Side-chain changes in a minibinder against a bacterial acyl-CoA thioesterase

The target was a bacterial acyl-CoA thioesterase, a type of enzyme that hydrolyses acyl-CoA into a free acid and coenzyme A. The site combined an exposed beta-strand edge with neighbouring loops rich in arginine. All the structures here, and every gain, loss or tie in binding, were estimated by computation rather than measured.

The target sequence: MKVTLPITVVAFETDYGGVVSNTRYLEYIERGRYALLHQAGLWVEKTWQEIGVQPVVRQVQVDYLGFARHEEQLELTVDVAELRGARGVLSYELKRLSDGAVLMRAQQTIAFLNTQWRPVRVPEKFLTALTS

The starting binder, 63 residues long: HFIPYRVTPQPSGPLWEKLLEMIEKLDREESGEGEGPDAVAEFKELYLNGKLPYAVTVEILPQ

Co-folded model of the target and the binder:
Amino acid sequence: MKVTLPITVVAFETDYGGVVSNTRYLEYIERGRYALLHQAGLWVEKTWQEIGVQPVVRQVQVDYLGFARHEEQLELTVDVAELRGARGVLSYELKRLSDGAVLMRAQQTIAFLNTQWRPVRVPEKFLTALTS
Amino acid sequence: HFIPYRVTPQPSGPLWEKLLEMIEKLDREESGEGEGPDAVAEFKELYLNGKLPYAVTVEILPQ
Repeated sequence: MKVTLPITVVAFETDYGGVVSNTRYLEYIERGRYALLHQAGLWVEKTWQEIGVQPVVRQVQVDYLGFARHEEQLELTVDVAELRGARGVLSYELKRLSDGAVLMRAQQTIAFLNTQWRPVRVPEKFLTALTS
Repeated sequence: HFIPYRVTPQPSGPLWEKLLEMIEKLDREESGEGEGPDAVAEFKELYLNGKLPYAVTVEILPQ
């Protein structure tokens, strides 16, 4: 499953010098993950209430490949790279639309925790929603 | 002039190691239940307060 999130860089996302700080790229990643989940009909709080499982990010790797500047138009693509056993992997690519430059790539490894905060295998609800 | 680089926050410390062991057992189709309640409660508390330890690795990438 794949989602694409348009992002316009606003002033408060930039540091002195007009470039996006790398902490904002992490915020873009989180917005993209929620967009993917919501597109699949998966809402973190509702899923927690219904089946007692929540996804938790346990590993991240971020490749910083270029700068983004104020008012640039970006596109964040989020893809389910793996979803099996007790793990999920999401892949991220942030691209500037004006020149097609890839500014960032990331991977996040996801674990699934139950109401007792113990890891469980990927729930069927997630498999059905994210692999269809 | 931009120099590409990779940042990898690595989970570190005994609580993360216990969690990762439980996950690996589940990946190998072993029992799904993990450690006892005290380890779980400590992990939960640190996670919710953003205090789980990480070691951060930074690598220069080829252009």

In the starting model, the binder's first strand paired with the target's strand edge at Val62 and Tyr64. Its first helix lay against target Arg58, Ala86 and the stretch from Pro119 to Arg121, while its second helix gathered around target Trp117. Each candidate was made from the best design up to that point, the incumbent, and compared with it.

1. With Tyr5Phe + Val40Ile included, the binder was predicted to track the incumbent closely. In the binder's first strand, removing the hydroxyl of Tyr5 cost a hydrogen bond to target Asn22, but phenylalanine kept the packing and backbone pairing with target Tyr64. In the second helix, isoleucine rested on target Trp117 and Arg118 just as valine had. Neither change was carried forward.

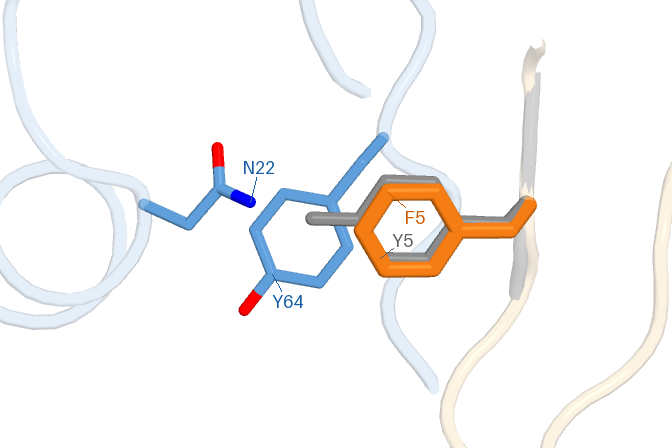
Tyr5Phe beside target Asn22 and Tyr64, with the old side chain in gray, the new one in orange and target residues in blue. Each close-up shows one of several predicted models, with close polar atoms joined by dashes; the discussion ignores those that don't recur across predictions.

2. Given Arg6Met + Pro11Asp, the candidate was expected to fall short of the incumbent in binding. Binder Arg6 had lain against target Gln61 and formed a salt bridge with Asp63, while Pro11, further along the same strand, had only grazed target Arg58 and Gln59. The variant could not be placed reliably on the target, so its contacts were unknown, and neither change could be blamed alone. The incumbent stayed.

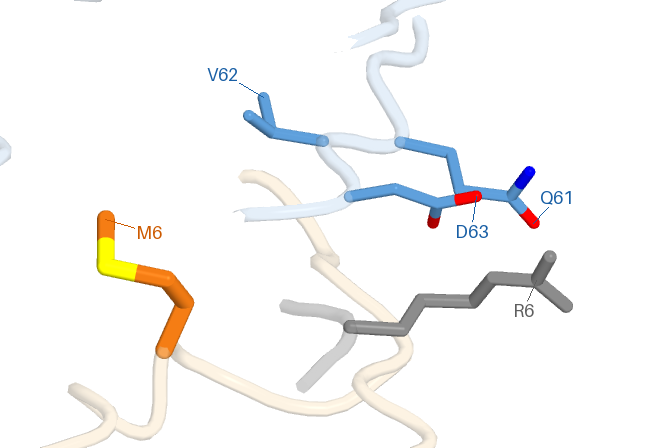
Arg6Met near target Gln61, Val62 and Asp63, with the variant superimposed on the earlier design's pose.

3. As for Tyr47Phe, the modelled binder ended up binding about as well as before. Tyr47, in the second helix, had touched target Val56 and Trp117, and phenylalanine kept only the contact with Trp117. This suggested that the aromatic ring did the useful work and the hydroxyl was dispensable. Tyrosine was retained.

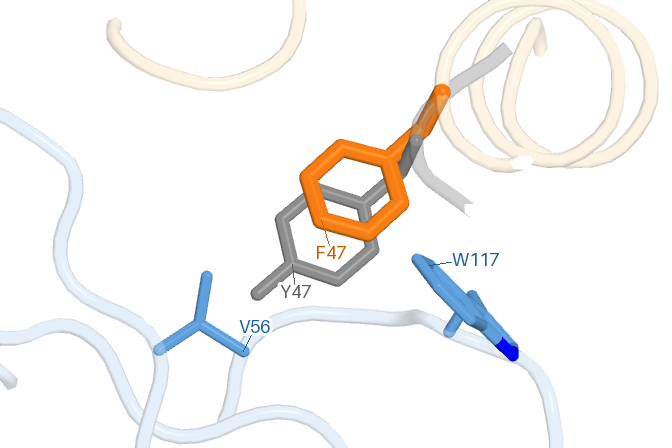
Tyr47Phe with target Val56 and Trp117.

4. Pro9Thr: a far better binder, by prediction. Pro9, in the first strand, had rested against target Val60, whereas threonine made a backbone-to-backbone hydrogen bond with it. Proline has no amide hydrogen to donate, so replacing it probably let the strand pairing extend. Next door, binder Thr8 and Gln10 settled onto target Gln59, with Gln10 also hydrogen-bonding to it, although binder Leu20 lost touch with target Arg58. This candidate became the incumbent.

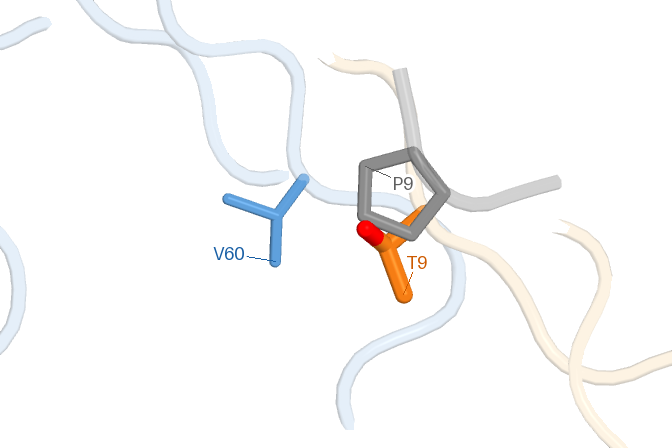
Pro9Thr next to target Val60.

5. When Thr9Ile was introduced, the computed verdict for binding was no change. Isoleucine made the same backbone hydrogen bond to target Val60. Both residues are beta-branched and well suited to strands, and the tie suggested that the backbone mattered more here than threonine's hydroxyl. Thr9 stayed.

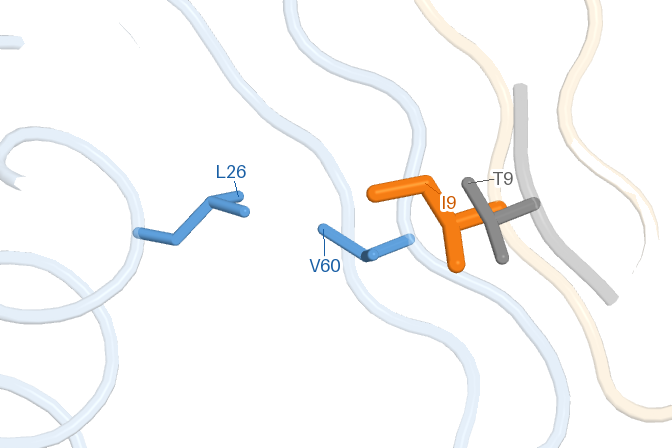
Thr9Ile with the target's Leu26 and Val60.

6. As long as Gly32Val was included, the binder was predicted to outbind the incumbent. Gly32, in the loop between the helices, had made no lasting contact with the target, but the backbone of Val32 hydrogen-bonded to target Arg118. Valine is much less flexible than glycine and may have steadied the loop in a suitable shape. Binder Leu19 lost its contact with target Pro119. The change was carried forward alongside Thr9.

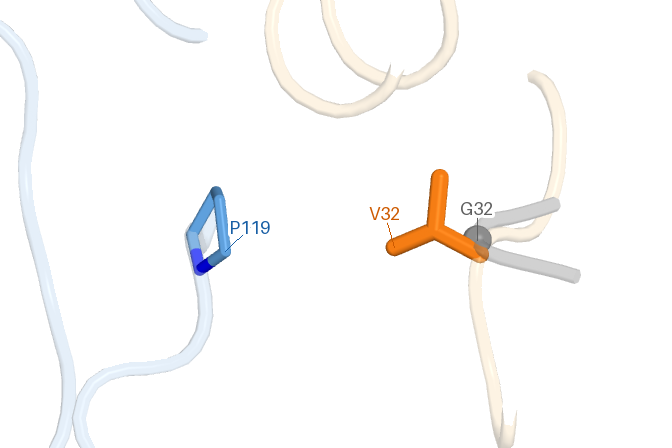
Gly32Val shown with target Pro119.

7. Given Glu29Gln, the candidate was expected to equal the incumbent in binding. This binder loop residue only brushed target Arg121, whether as an acid or as an amide. Opposite charges can look like partners, but there had been no salt bridge to lose, which probably explained the tie. Glu29 remained.

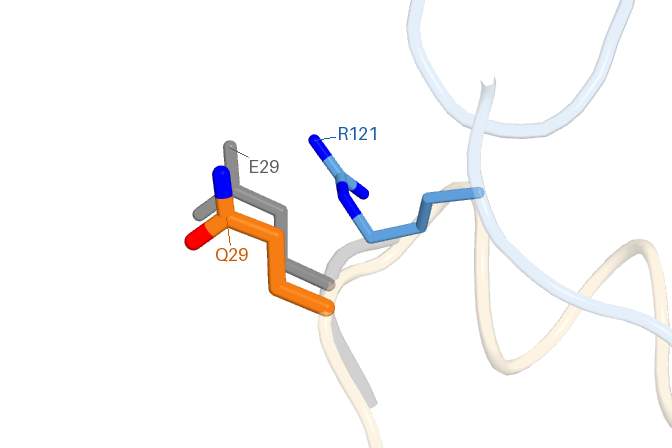
Glu29Gln near target Arg121.

8. As for Tyr47His, the binder ended up with weaker predicted binding. Histidine still lay against target Trp117, as tyrosine had, while binder Ile23 lost its contact with target Ala111. Since phenylalanine had been tolerated here, a plausible reading was that the smaller, more polar ring made a poorer partner for the tryptophan. The change was dropped.

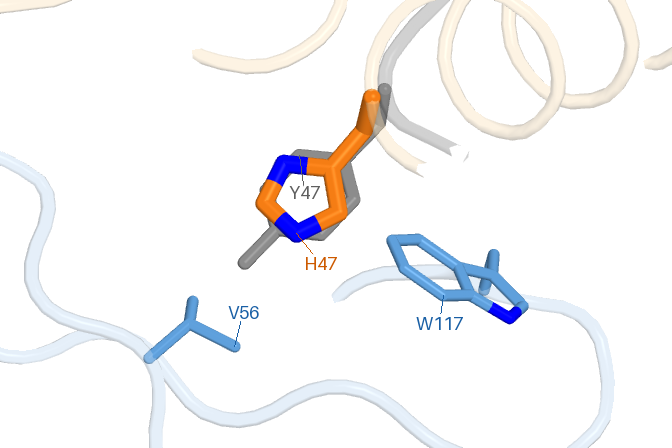
Tyr47His beside target Val56 and Trp117.

9. Asp27Lys: a worse binder, as modelled. Asp27, in the first helix, had hydrogen-bonded to the backbone of target Ala86 and leaned on Arg87. Lysine lost those contacts and scarcely reached target Arg121. Its charged side chain cannot accept a hydrogen bond, and the arginines in this part of the target may also have repelled it. Asp27 was kept.

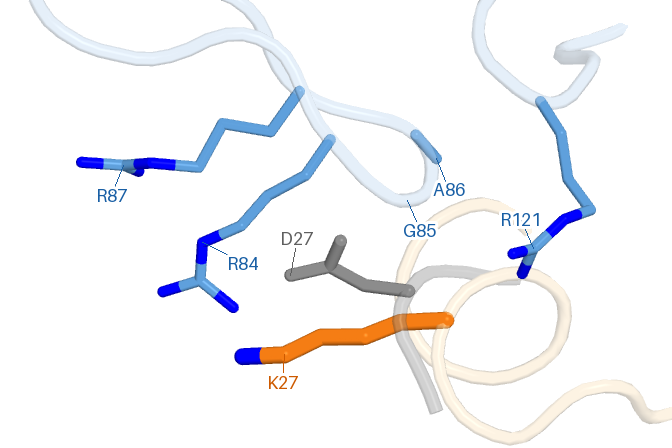
Asp27Lys among target Arg84, Gly85, Ala86, Arg87 and Arg121.

10. When Arg6Asn was introduced, the predicted verdict was unchanged binding. Arginine's packing and its salt bridge with target Asp63 gave way to hydrogen bonds from asparagine to Asp63 and to the backbone of target Val62. Binder Thr8 also gained contact with target Gln61. The salt bridge thus appeared replaceable, perhaps because other polar contacts compensated. The incumbent kept Arg6.

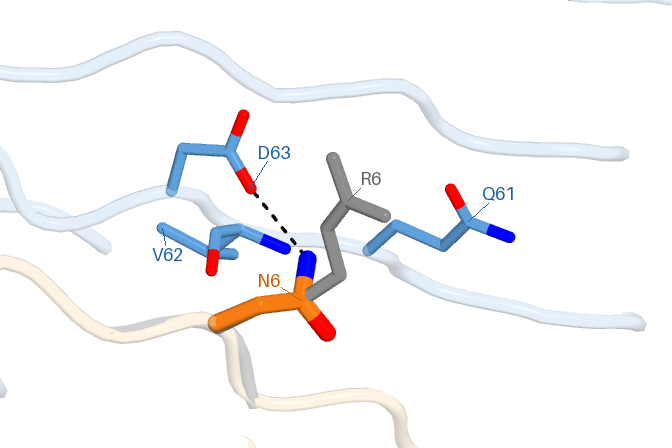
Arg6Asn alongside target Gln61, Val62 and Asp63.

11. With Tyr5Trp included, the binder was expected to stay level with the incumbent. Tryptophan rested against target Asn22 where tyrosine had hydrogen-bonded to it, and it preserved the packing and backbone pairing with target Tyr64. This strand position seemed to have room for a larger ring without profiting from it. Tyr5 stayed.

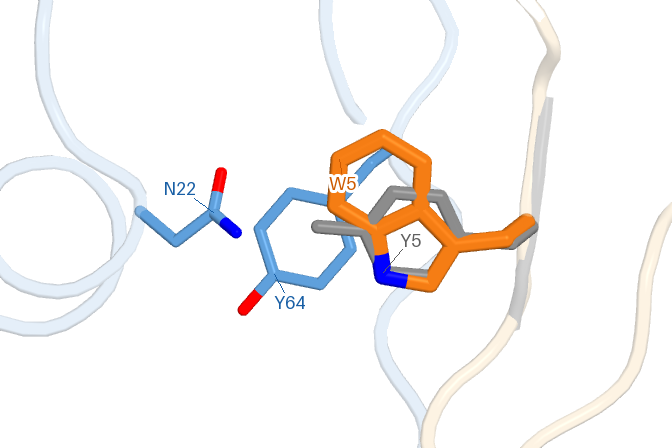
Tyr5Trp with target Asn22 and Tyr64.

12. Given Val40Tyr, the candidate was predicted to match the incumbent in binding. From the second helix, tyrosine kept valine's contacts with target Trp117 and Arg118 and also reached Pro119. Binder Leu19 gained contacts with target Leu113 and Pro119, and the hydrogen bond to target Arg118 passed from the backbone of binder Val32 to that of Gly36. The contacts did not explain why the added packing brought no gain. Val40 was retained.

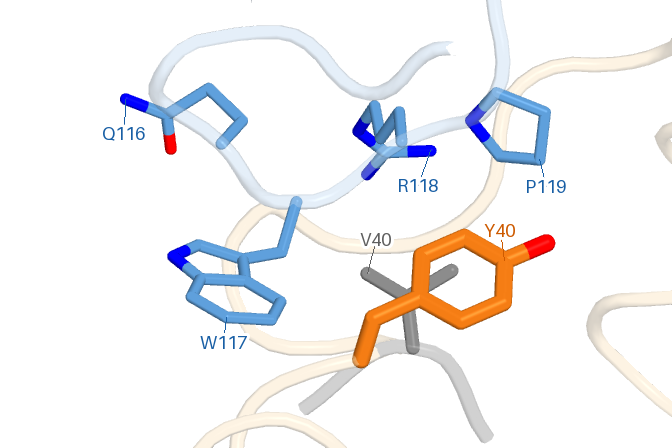
Val40Tyr by target Gln116, Trp117, Arg118 and Pro119.

13. As for Leu26Tyr + Tyr47Asn, the modelled binder ended up binding worse. In the first helix, Tyr26 still covered target Pro119, Val120 and Arg121 and added Ala86, but lost leucine's backbone hydrogen bond to Arg121. Asn47 hardly met target Trp117, on which tyrosine had rested. Elsewhere, binder Trp16 gained target Val56, binder Ile23 exchanged target Pro119 for Leu113, and binder Val32 and Val40 let go of target Arg118. Harm from losing the ring at position 47 would fit the histidine result, but the two changes were not tested separately. Both were discarded.

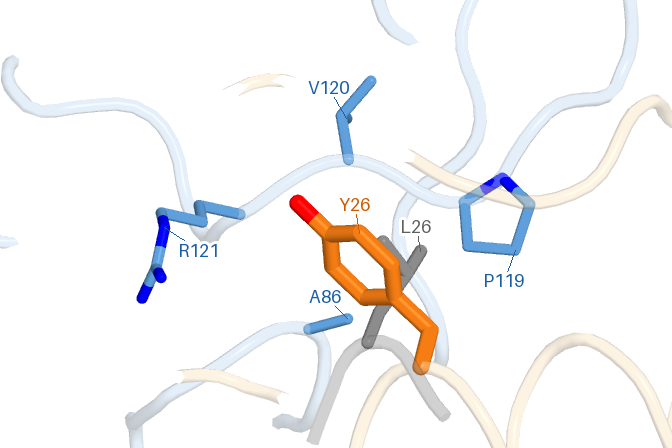
Leu26Tyr with target Ala86, Pro119, Val120 and Arg121.

14. Tyr5Phe: no change in predicted binding. Now made alone, this change again removed the hydrogen bond to target Asn22 while sparing the packing and backbone pairing with target Tyr64. Together with the tryptophan result, it implied that the bond to Asn22 contributed little. The incumbent stood.

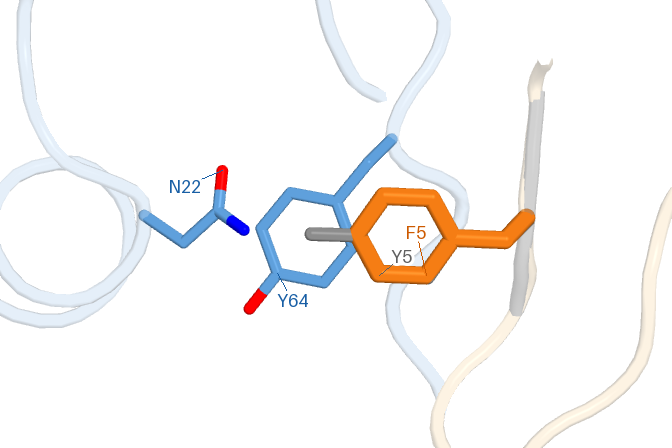
Tyr5Phe next to target Asn22 and Tyr64.

15. When Thr9Ile was introduced again, this time with Val32 in place, the computed verdict was a tie. The backbone hydrogen bond to target Val60 survived, supporting the idea that the large gain at this position had come from removing proline. Threonine was kept.

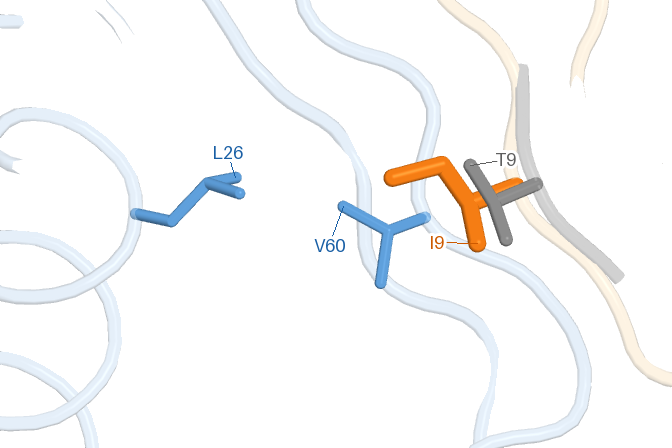
Thr9Ile near Leu26 and Val60 of the target.

16. As long as Leu15Ala + Leu26Ile was included, the binder was predicted to outbind the incumbent. Both changes lay in the first helix, where position 15 made no persistent target contact before or after. Ile26 kept the packing on target Pro119, Val120 and Arg121 and the backbone hydrogen bond to Arg121, and it also touched target Ala86. Binder Phe43 gained contact with target Leu113. A snugger fit at position 26 was plausible, though alanine favors helices and might have helped indirectly, so the credit belonged to the pair. Both changes were carried forward.

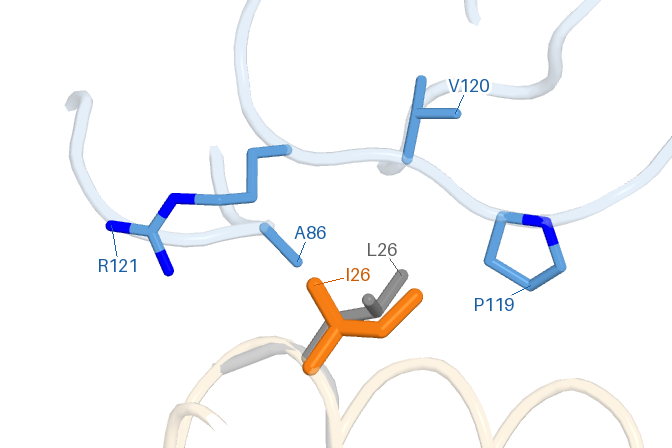
Leu26Ile with target Ala86, Pro119, Val120 and Arg121.

The best design overall was candidate 16, which carried Pro9Thr + Leu15Ala + Leu26Ile + Gly32Val. It was predicted to bind far better than the start, and its interface was modelled with confidence.

Its sequence: HFIPYRVTTQPSGPAWEKLLEMIEKIDREESVEGEGPDAVAEFKELYLNGKLPYAVTVEILPQ

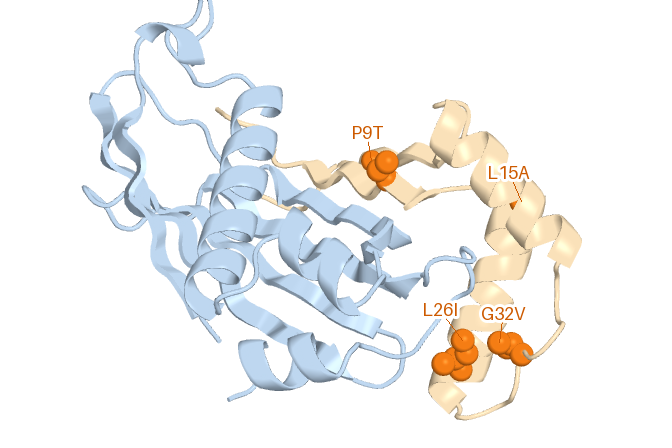
The whole final complex, with the target in pale blue, the binder in pale orange and the side chains that differ from the start as orange spheres.

What, then, did this target want? Above all, the predictions favored extended strand pairing, with the backbones of binder positions 5, 7 and 9 bonded to target Tyr64, Val62 and Val60. Side chains along that strand had some freedom: tyrosine, phenylalanine or tryptophan at 5, arginine or asparagine at 6 facing target Asp63, and threonine or isoleucine at 9.

Against the target's loops, the predictions favored an aliphatic residue at binder position 26, lying over target Pro119 to Arg121, with isoleucine doing best when paired with Ala15. They preferred aspartate to lysine at 27, beside the backbone of target Ala86, and valine to glycine at 32, near target Arg118. Around target Trp117, they favored tyrosine or phenylalanine at binder position 47, while position 40 accepted hydrophobic side chains of different sizes.

The choices to avoid, by these predictions, were proline at 9, lysine at 27 and a small polar ring at 47. Arg6Met + Pro11Asp and Leu26Tyr + Tyr47Asn were also disfavored, although each was judged only as a pair.